User: An exposed methionine marks the middle of this site on an ADF-H domain-containing protein from Plakobranchidae.

The target sequence is: MASGVKVVDDVKLAFSNVSINSSSKKKEKLKYGIFKFSEDATQIVVDSTGKKGESENWEYDKLVQNLPANDVRYVAYDFEFLKMDGTPNSKVILVSWCPETSPIKKKMLAASSFNSLKTALGNPDKYLEGDCLSEVDTKAVLDKLQAKEGCNS

The starting minibinder is: DEELREILKAFFAMERRRLLRRLRRKGFSEEQIRRILKIFDEIEKRLMKDEDFIEFFREVLNA

Predicted structure:
Amino acid sequence: MASGVKVVDDVKLAFSNVSINSSSKKKEKLKYGIFKFSEDATQIVVDSTGKKGESENWEYDKLVQNLPANDVRYVAYDFEFLKMDGTPNSKVILVSWCPETSPIKKKMLAASSFNSLKTALGNPDKYLEGDCLSEVDTKAVLDKLQAKEGCNS
Amino acid sequence: DEELREILKAFFAMERRRLLRRLRRKGFSEEQIRRILKIFDEIEKRLMKDEDFIEFFREVLNA
């Protein structure tokens, strides 16, 4: 059972726009969406979004380096990478950023809301949790995306 | 109540995953990790039966 925190429609729309692969919706395409708890902690809402190249912090490593040291965020990112054979690929990953210094109420809600968030976003198959930068940086994401790439386990 | 206990179970599960990640990063053996996690699970079991502990977190969530 979930904590009762609701995922607002704007979050679902933003994630859908990060997930766009079609050229017919290219102007709606987002590179990332960052989500957070509302001030009263009853909802998960959009913190920010961005398109590829739109801001100085659109690149993944810079985006996560700017995450708050003491608060929870969720990051949806369209991660482009090269597979082991050198061919290009992209995957949308959902990252739960829950640093140790977050208020304990936020940590409890983050723990109890992540499955509800994944369900609301259509059960993305690539997701990651972290409480420090080394757990959510490019290397950590690539380990998740490339670990025995053909296995799908 | 049941909702609070589900939130606490999720919280302990997240904390368990965090502990596991830290122990592996520090190079503990699989046997050492298993023993530490067993202690974690025993502590969780006792805390989930402690009415003062449960009431503290009820207050945290309602603040």
């Amino acid at each position: 059972m979930a904590s009762g925190v609701k995922v607002v429609d704007d979050v679902k729309l933003a994630f859908s726009n990060v997930s766009i692969n079609s050229s017919s919706k290219k102007k709606e395409k987002l590179k990332y969406g960052i989500f957070k708890f509302s001030e009263d902690a009853t909802q998960i809402v959009v913190d920010s979004t961005g398109k590829k190249g739109e801001s100085e912090n659109w690149e993944y490593d810079k985006l996560v380096q700017n995450l708050p040291a003491n608060d929870v965020r969720y990051v949806a990112y369209d991660f482009e990478f090269l597979k082991m054979d050198g061919t290009p690929n992209s995957k949308v990953i959902l990252v739960s950023w829950c640093p140790e210094t977050s208020p304990i109420k936020k940590k409890m809600l983050a723990a109890s809301s992540f499955n509800s968030l994944k369900t609301a976003l259509g059960n993305p198959d690539k997701y990651l949790e972290g409480d420090c930068l080394s757990e959510v940086d490019t290397k950590a994401v690539l380990d998740k995306l490339q670990a025995k790439e053909g296995c799908n386990s | 109540d049941e909702e609070l206990r589900e939130i606490l179970k999720a919280f302990f599960a997240m904390e368990r995953r965090r502990l596991l990640r830290r122990l592996r990063r520090k190079g503990f053996s699989e046997e050492q990790i298993r023993r530490i996690l067993k202690i974690f699970d025993e502590i969780e079991k006792r805390l989930m039966k402690d009415e003062d502990f449960i009431e503290f977190f009820r207050e945290v969530l309602n603040a």

How do they fit together?

Advisor: All structures and binding effects here come from models, with no experimental measurement behind them. The binder's first and third helices meet the target helix bearing that methionine, Met108, while binder arginines face an acidic patch nearby. Residues numbered 96 or higher are the target's, and lower ones are the binder's unless stated. Each candidate is built on and compared with the baseline, the best design so far.

User: The first candidate combines E3A and F11D. Glu3 grazes the target's N-terminus, and Phe11 rests against Ile104, Lys107 and Met108. What happens?

Advisor: Predicted binding is reduced. Ala3 has no steady contact, Asp11 only brushes the target, and Ile7 and Leu8 lose Met108. A carboxylate probably suits this greasy surface poorly, though the changes are not separated.

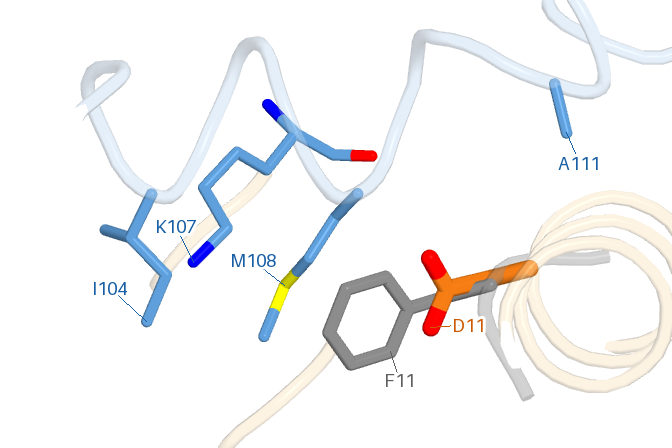
F11D beside Ile104, Lys107, Met108 and Ala111, with the old side chain gray, the new one orange and target residues blue. Throughout, dashed lines are the polar contacts of just the one model drawn; the discussion ignores those that don't recur across predictions.

User: What about E3Y with E6R, where Glu6 has no lasting target contact?

Advisor: Predicted binding is unchanged. Tyr3 skims the N-terminus as glutamate does, and Arg6 finds no partner, so both seem peripheral.

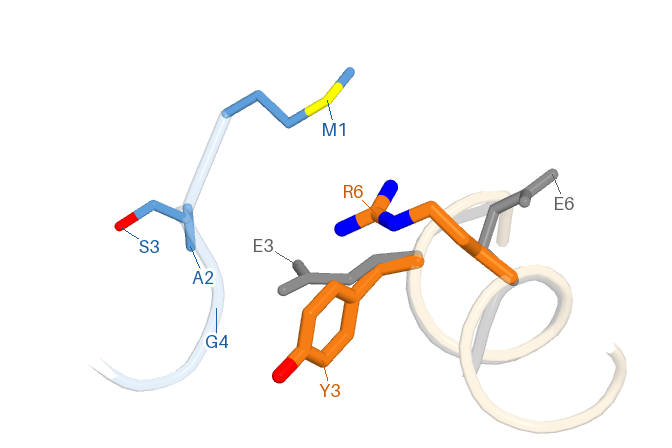
E3Y and E6R with target residues Met1 through Gly4.

User: And A63G, at the binder's tip, where alanine lightly touches Lys105?

Advisor: No real difference is expected. Gly63 keeps that faint contact, suggesting the methyl group adds little.

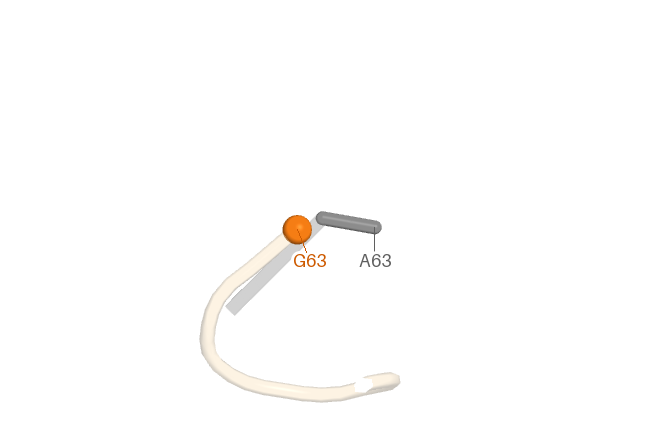
A63G, with no target residue near enough to draw.

User: Arg21 forms salt bridges with Glu129 and Glu135. How does R21N fare?

Advisor: It is expected to hurt. Asn21 scarcely reaches Glu135, and the bridges disappear. Being short and neutral, it likely cannot serve these acids.

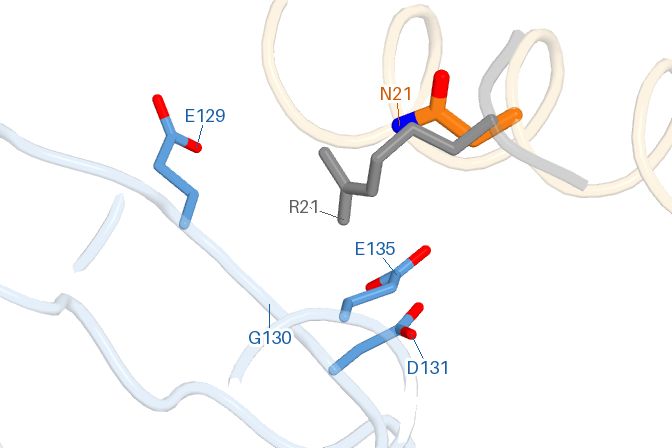
R21N near Glu129, Asp131 and Glu135.

User: Next come R17E and R18T. Arg17 pairs with Glu129, while Arg18 pairs with Asp131 and hydrogen-bonds to the Cys98 backbone.

Advisor: This candidate reduces predicted binding. Glu17 has no steady partner, Thr18 grazes Asp131, and Arg21 loses Glu129. Adding negative charge beside an acidic patch is a plausible cause, but either change could contribute.

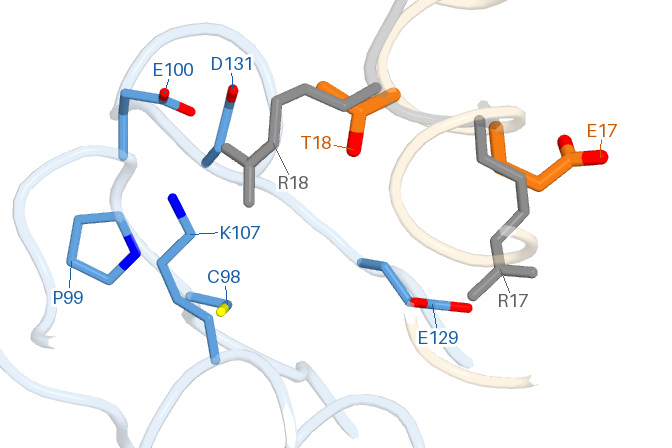
R17E and R18T near Cys98, Glu129 and Asp131.

User: Ala10 lies against Ala111 and Ser112, and Glu15 has no steady contact. What do A10I and E15R do?

Advisor: Predicted binding is greatly reduced. The model cannot place the binder reliably, so there are no contacts to explain it.

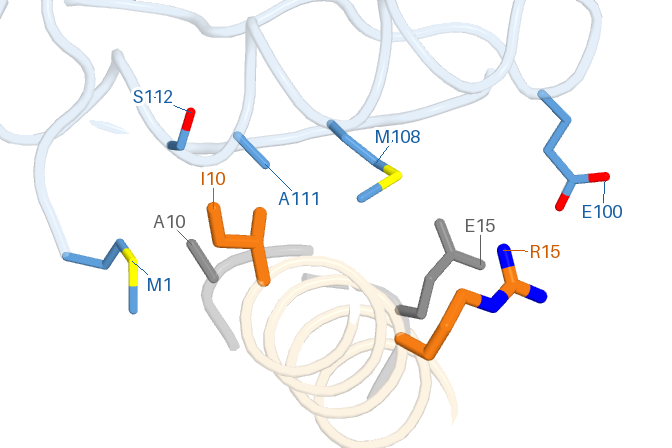
A10I and E15R with Glu100, Met108, Ala111 and Ser112.

User: Suppose that alanine alone changes, as A10R?

Advisor: That is expected to hurt badly. Arg10 still meets Ala111 and Ser112, but Leu8 loses Met108 and Phe57 loses Ile104. The helices probably sit too close here for a long side chain.

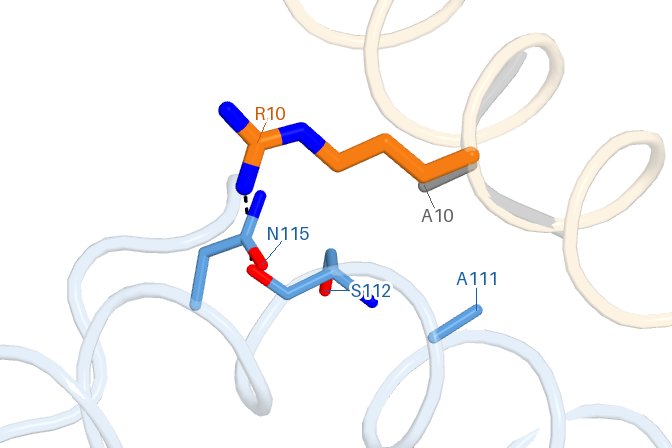
A10R beside Ala111, Ser112 and Asn115.

User: What if E3L replaces the glutamate grazing the target's N-terminus?

Advisor: Predicted binding stays about the same. Leu3 rests on target Ser3, while Arg18 loses its hydrogen bond to Cys98. Position 3 appears tolerant.

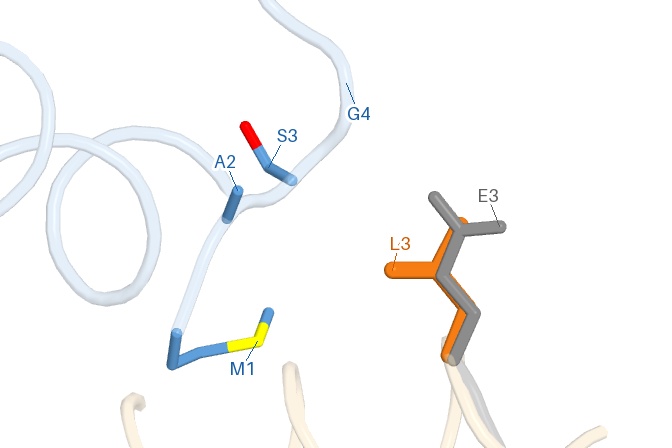
E3L with target residues Met1 through Gly4.

User: R17I and F57L alter the arginine paired with Glu129 and a phenylalanine covering Ile104 and Met108. The result?

Advisor: Predicted binding is essentially unchanged. Ile17 has no steady contact, and Leu57 keeps only Met108. Arg18 now pairs with Glu129, perhaps making up for Arg17.

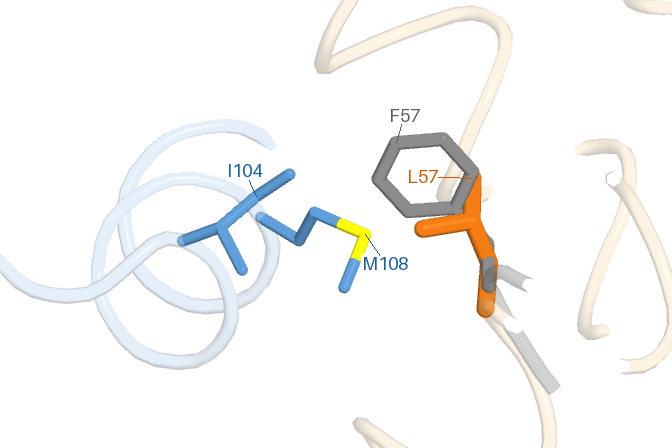
F57L beside Ile104 and Met108.

User: How about A10F, on the spot facing Ala111 and Ser112?

Advisor: A large reduction in binding is predicted. Phe10 touches only Ala111, and Leu8 and Phe57 lose the same contacts as with A10R. Since charged and hydrophobic replacements both fare badly, bulk is the likely problem.

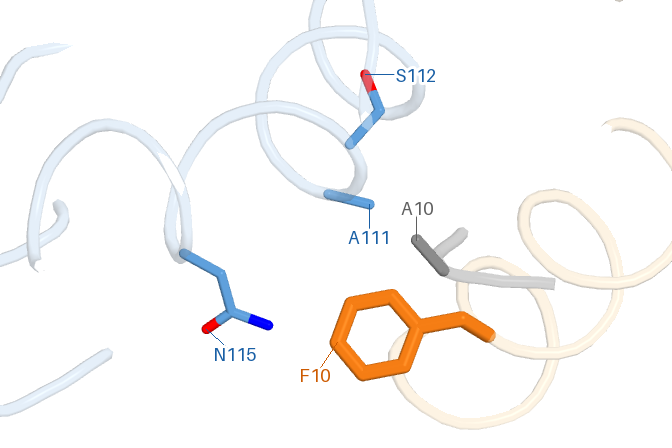
A10F beside Ala111, Ser112 and Asn115.

User: R18N replaces the arginine that engages Asp131 and the Cys98 backbone. What follows?

Advisor: Predicted binding is improved, and this becomes the baseline. Asn18 lies against Asp131 without the salt bridge or backbone bond, and Arg25 now packs against Glu135. The contacts do not clearly explain the gain, though a compact polar residue may ease crowding among the arginines.

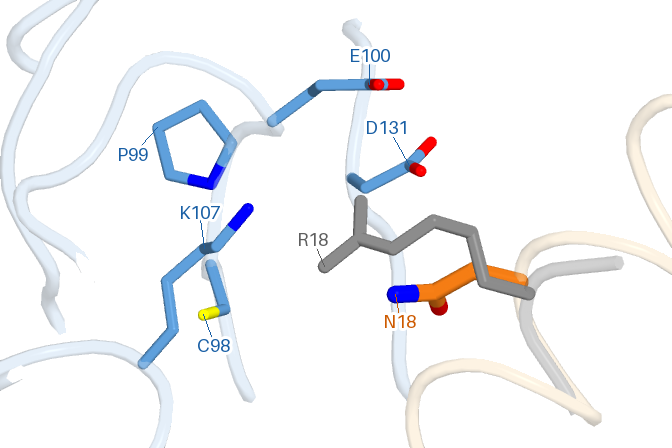
R18N near Cys98, Glu100 and Asp131.

User: On that baseline, consider R21Y with F57L. Arg21 bridges Glu129 and Glu135, and Phe57 covers Ile104 and Met108.

Advisor: The pair is expected to hurt. Tyr21 leans on Glu135 without salt bridges, and Leu57 keeps only Met108. Given R21N and the earlier neutral pair containing F57L, the lost charge is the likelier cause.

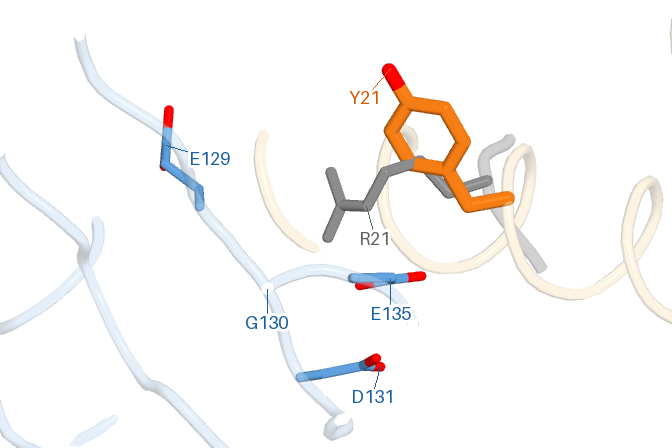
R21Y near Glu129, Asp131 and Glu135.

User: And F11L with R21S, changing the ring on Ile104, Lys107 and Met108 along with that same arginine?

Advisor: Predicted binding is sharply reduced. Leu11 misses Ile104, Ser21 hardly reaches Glu135, and Leu8 and Leu61 lose Met108. Weakening the hydrophobic and charged regions together may explain the size of the drop.

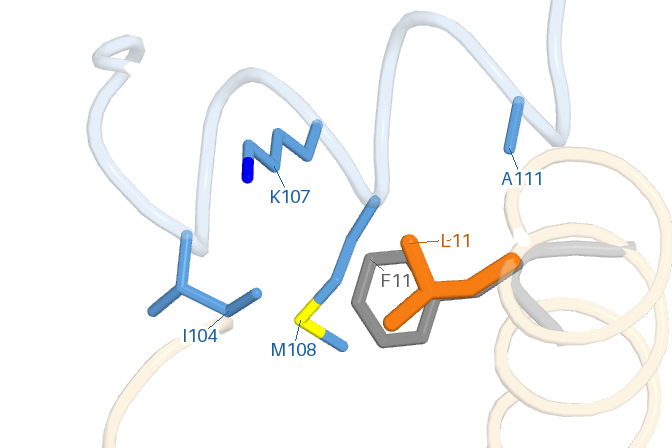
F11L beside Ile104, Lys107, Met108 and Ala111.

User: Here Arg22 pairs with Asp131, and Arg25 with Glu135. What about R22N and R25T?

Advisor: Together they reduce predicted binding. Neither new residue holds a target contact, probably leaving the acidic patch short of positive partners.

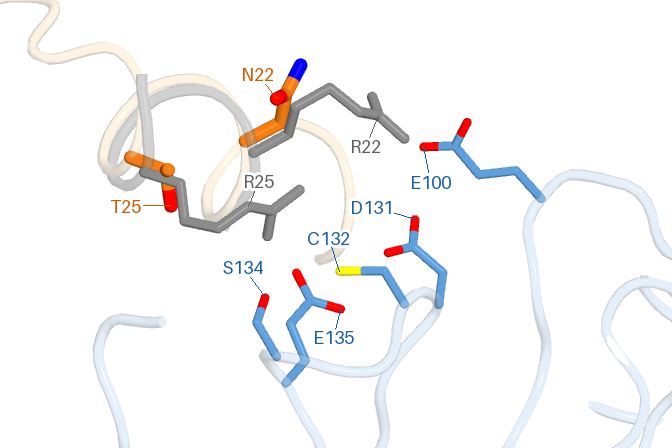
R22N and R25T near Glu100, Asp131 and Glu135.

User: Met14 nestles against Cys98, Lys107 and Ala111. What comes of M14R with R21I, which replaces the bridge to Glu129 and Glu135?

Advisor: They are expected to hurt severely. Arg14 keeps Ala111, hydrogen-bonds to Ser96 and pairs with Glu129, while Ile21 only brushes Glu135. The new polar contacts apparently cannot repay losing Arg21 and some of methionine's packing.

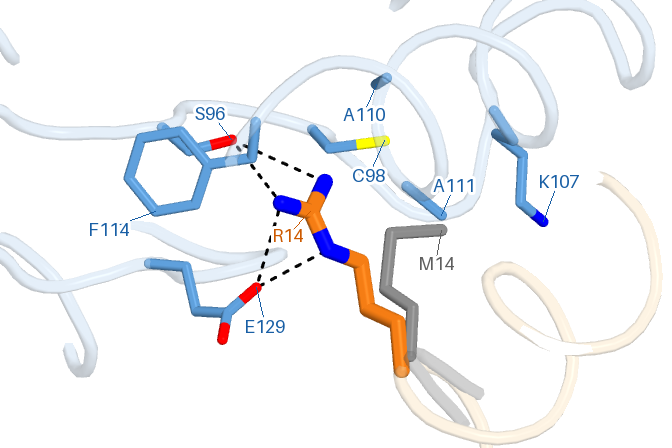
M14R among Ser96, Cys98, Lys107, Ala111 and Glu129.

User: Now F57M and A63S. Phe57 covers Ile104 and Met108, and in this baseline Ala63 makes a backbone hydrogen bond to Lys105.

Advisor: These are expected to help, and both join R18N in the baseline. Met57 touches only Met108, Ser63 keeps the backbone bond, and Leu8 loses Met108. Flexible methionine might fit more comfortably, but no added contact explains the gain, and neither change can be credited alone.

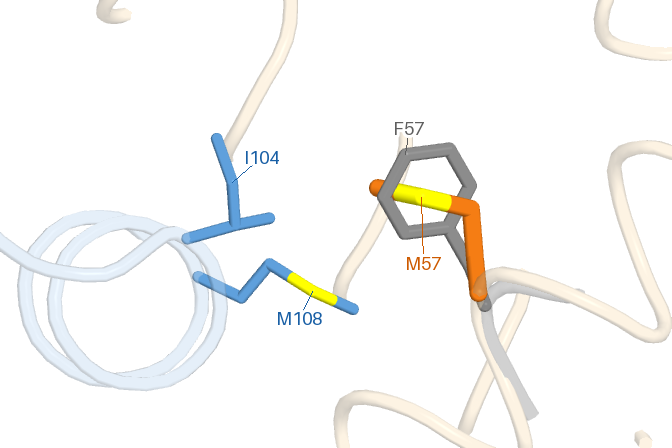
F57M beside Ile104 and Met108.

User: Does E31Y matter? Glu31, on the second helix, has no steady target contact.

Advisor: It leaves predicted binding unchanged. Tyr31 also stays clear of the target, which presumably explains the indifference.

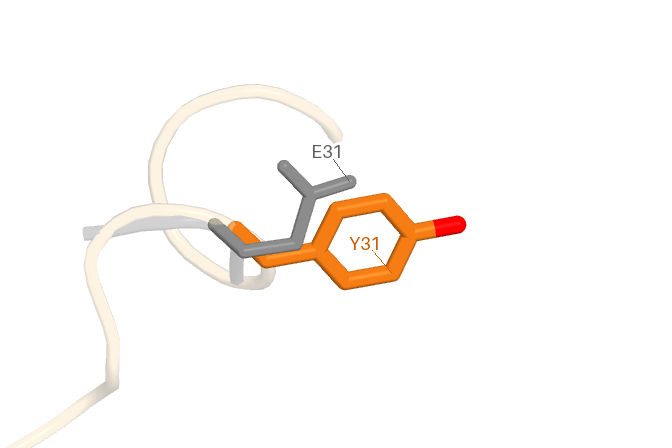
E31Y, with no target residue within drawing range.

User: What about R25T with L61F? Arg25 pairs with Glu135, while Leu61 lies on Met108 and Leu109 and bonds to Lys105 through its backbone.

Advisor: Predicted binding holds level, so neither is kept. Thr25 loses Glu135, Phe61 preserves leucine's contacts, and Leu8 regains Met108. Either Arg25 is dispensable or the packing offsets its loss.

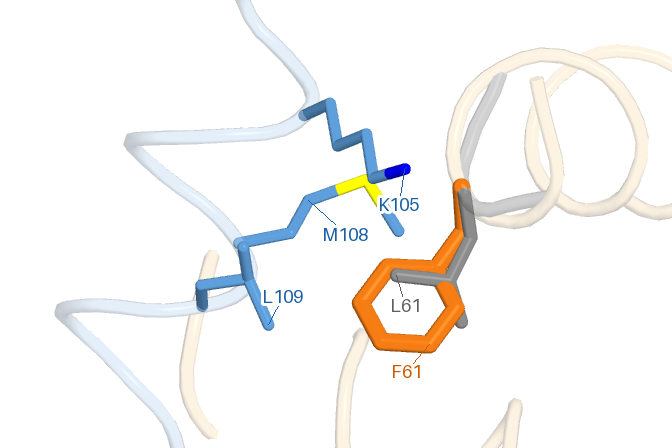
L61F beside Lys105, Met108 and Leu109.

User: Which design comes out best overall?

Advisor: The one carrying R18N, F57M and A63S. Its interface is confidently modelled, and its predicted binding is greatly improved over the start.

Its sequence is: DEELREILKAFFAMERRNLLRRLRRKGFSEEQIRRILKIFDEIEKRLMKDEDFIEFMREVLNS

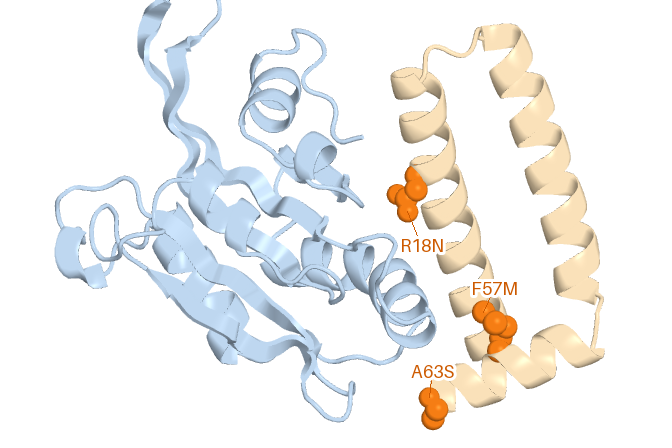
The whole final complex, with the target pale blue, the binder pale orange and changed side chains as orange spheres.

User: So what does this target want from a binder?

Advisor: The predictions favor hydrophobic cover for Met108 and its helix, supplied by Ile7, Phe11, Met14, Met57, Val60 and Leu61, with backbone hydrogen bonds from Leu61 and Ser63 to Lys105. Position 10 should stay as small as alanine, facing Ala111 and Ser112.

At the acidic patch, they favor Arg21 bridging Glu129 and Glu135, supported by Arg17, Arg22 and Arg25. More charge is not always preferred, since asparagine does better than arginine at position 18. Positions 3, 6 and 31 look permissive.

The clearest things to avoid are bulk at 10 and loss of the arginine at 21. On the weaker evidence of paired changes, the predictions also disfavor an acid at 11 or 17, leucine at 11, arginine at 14, and removing Arg22 and Arg25 together.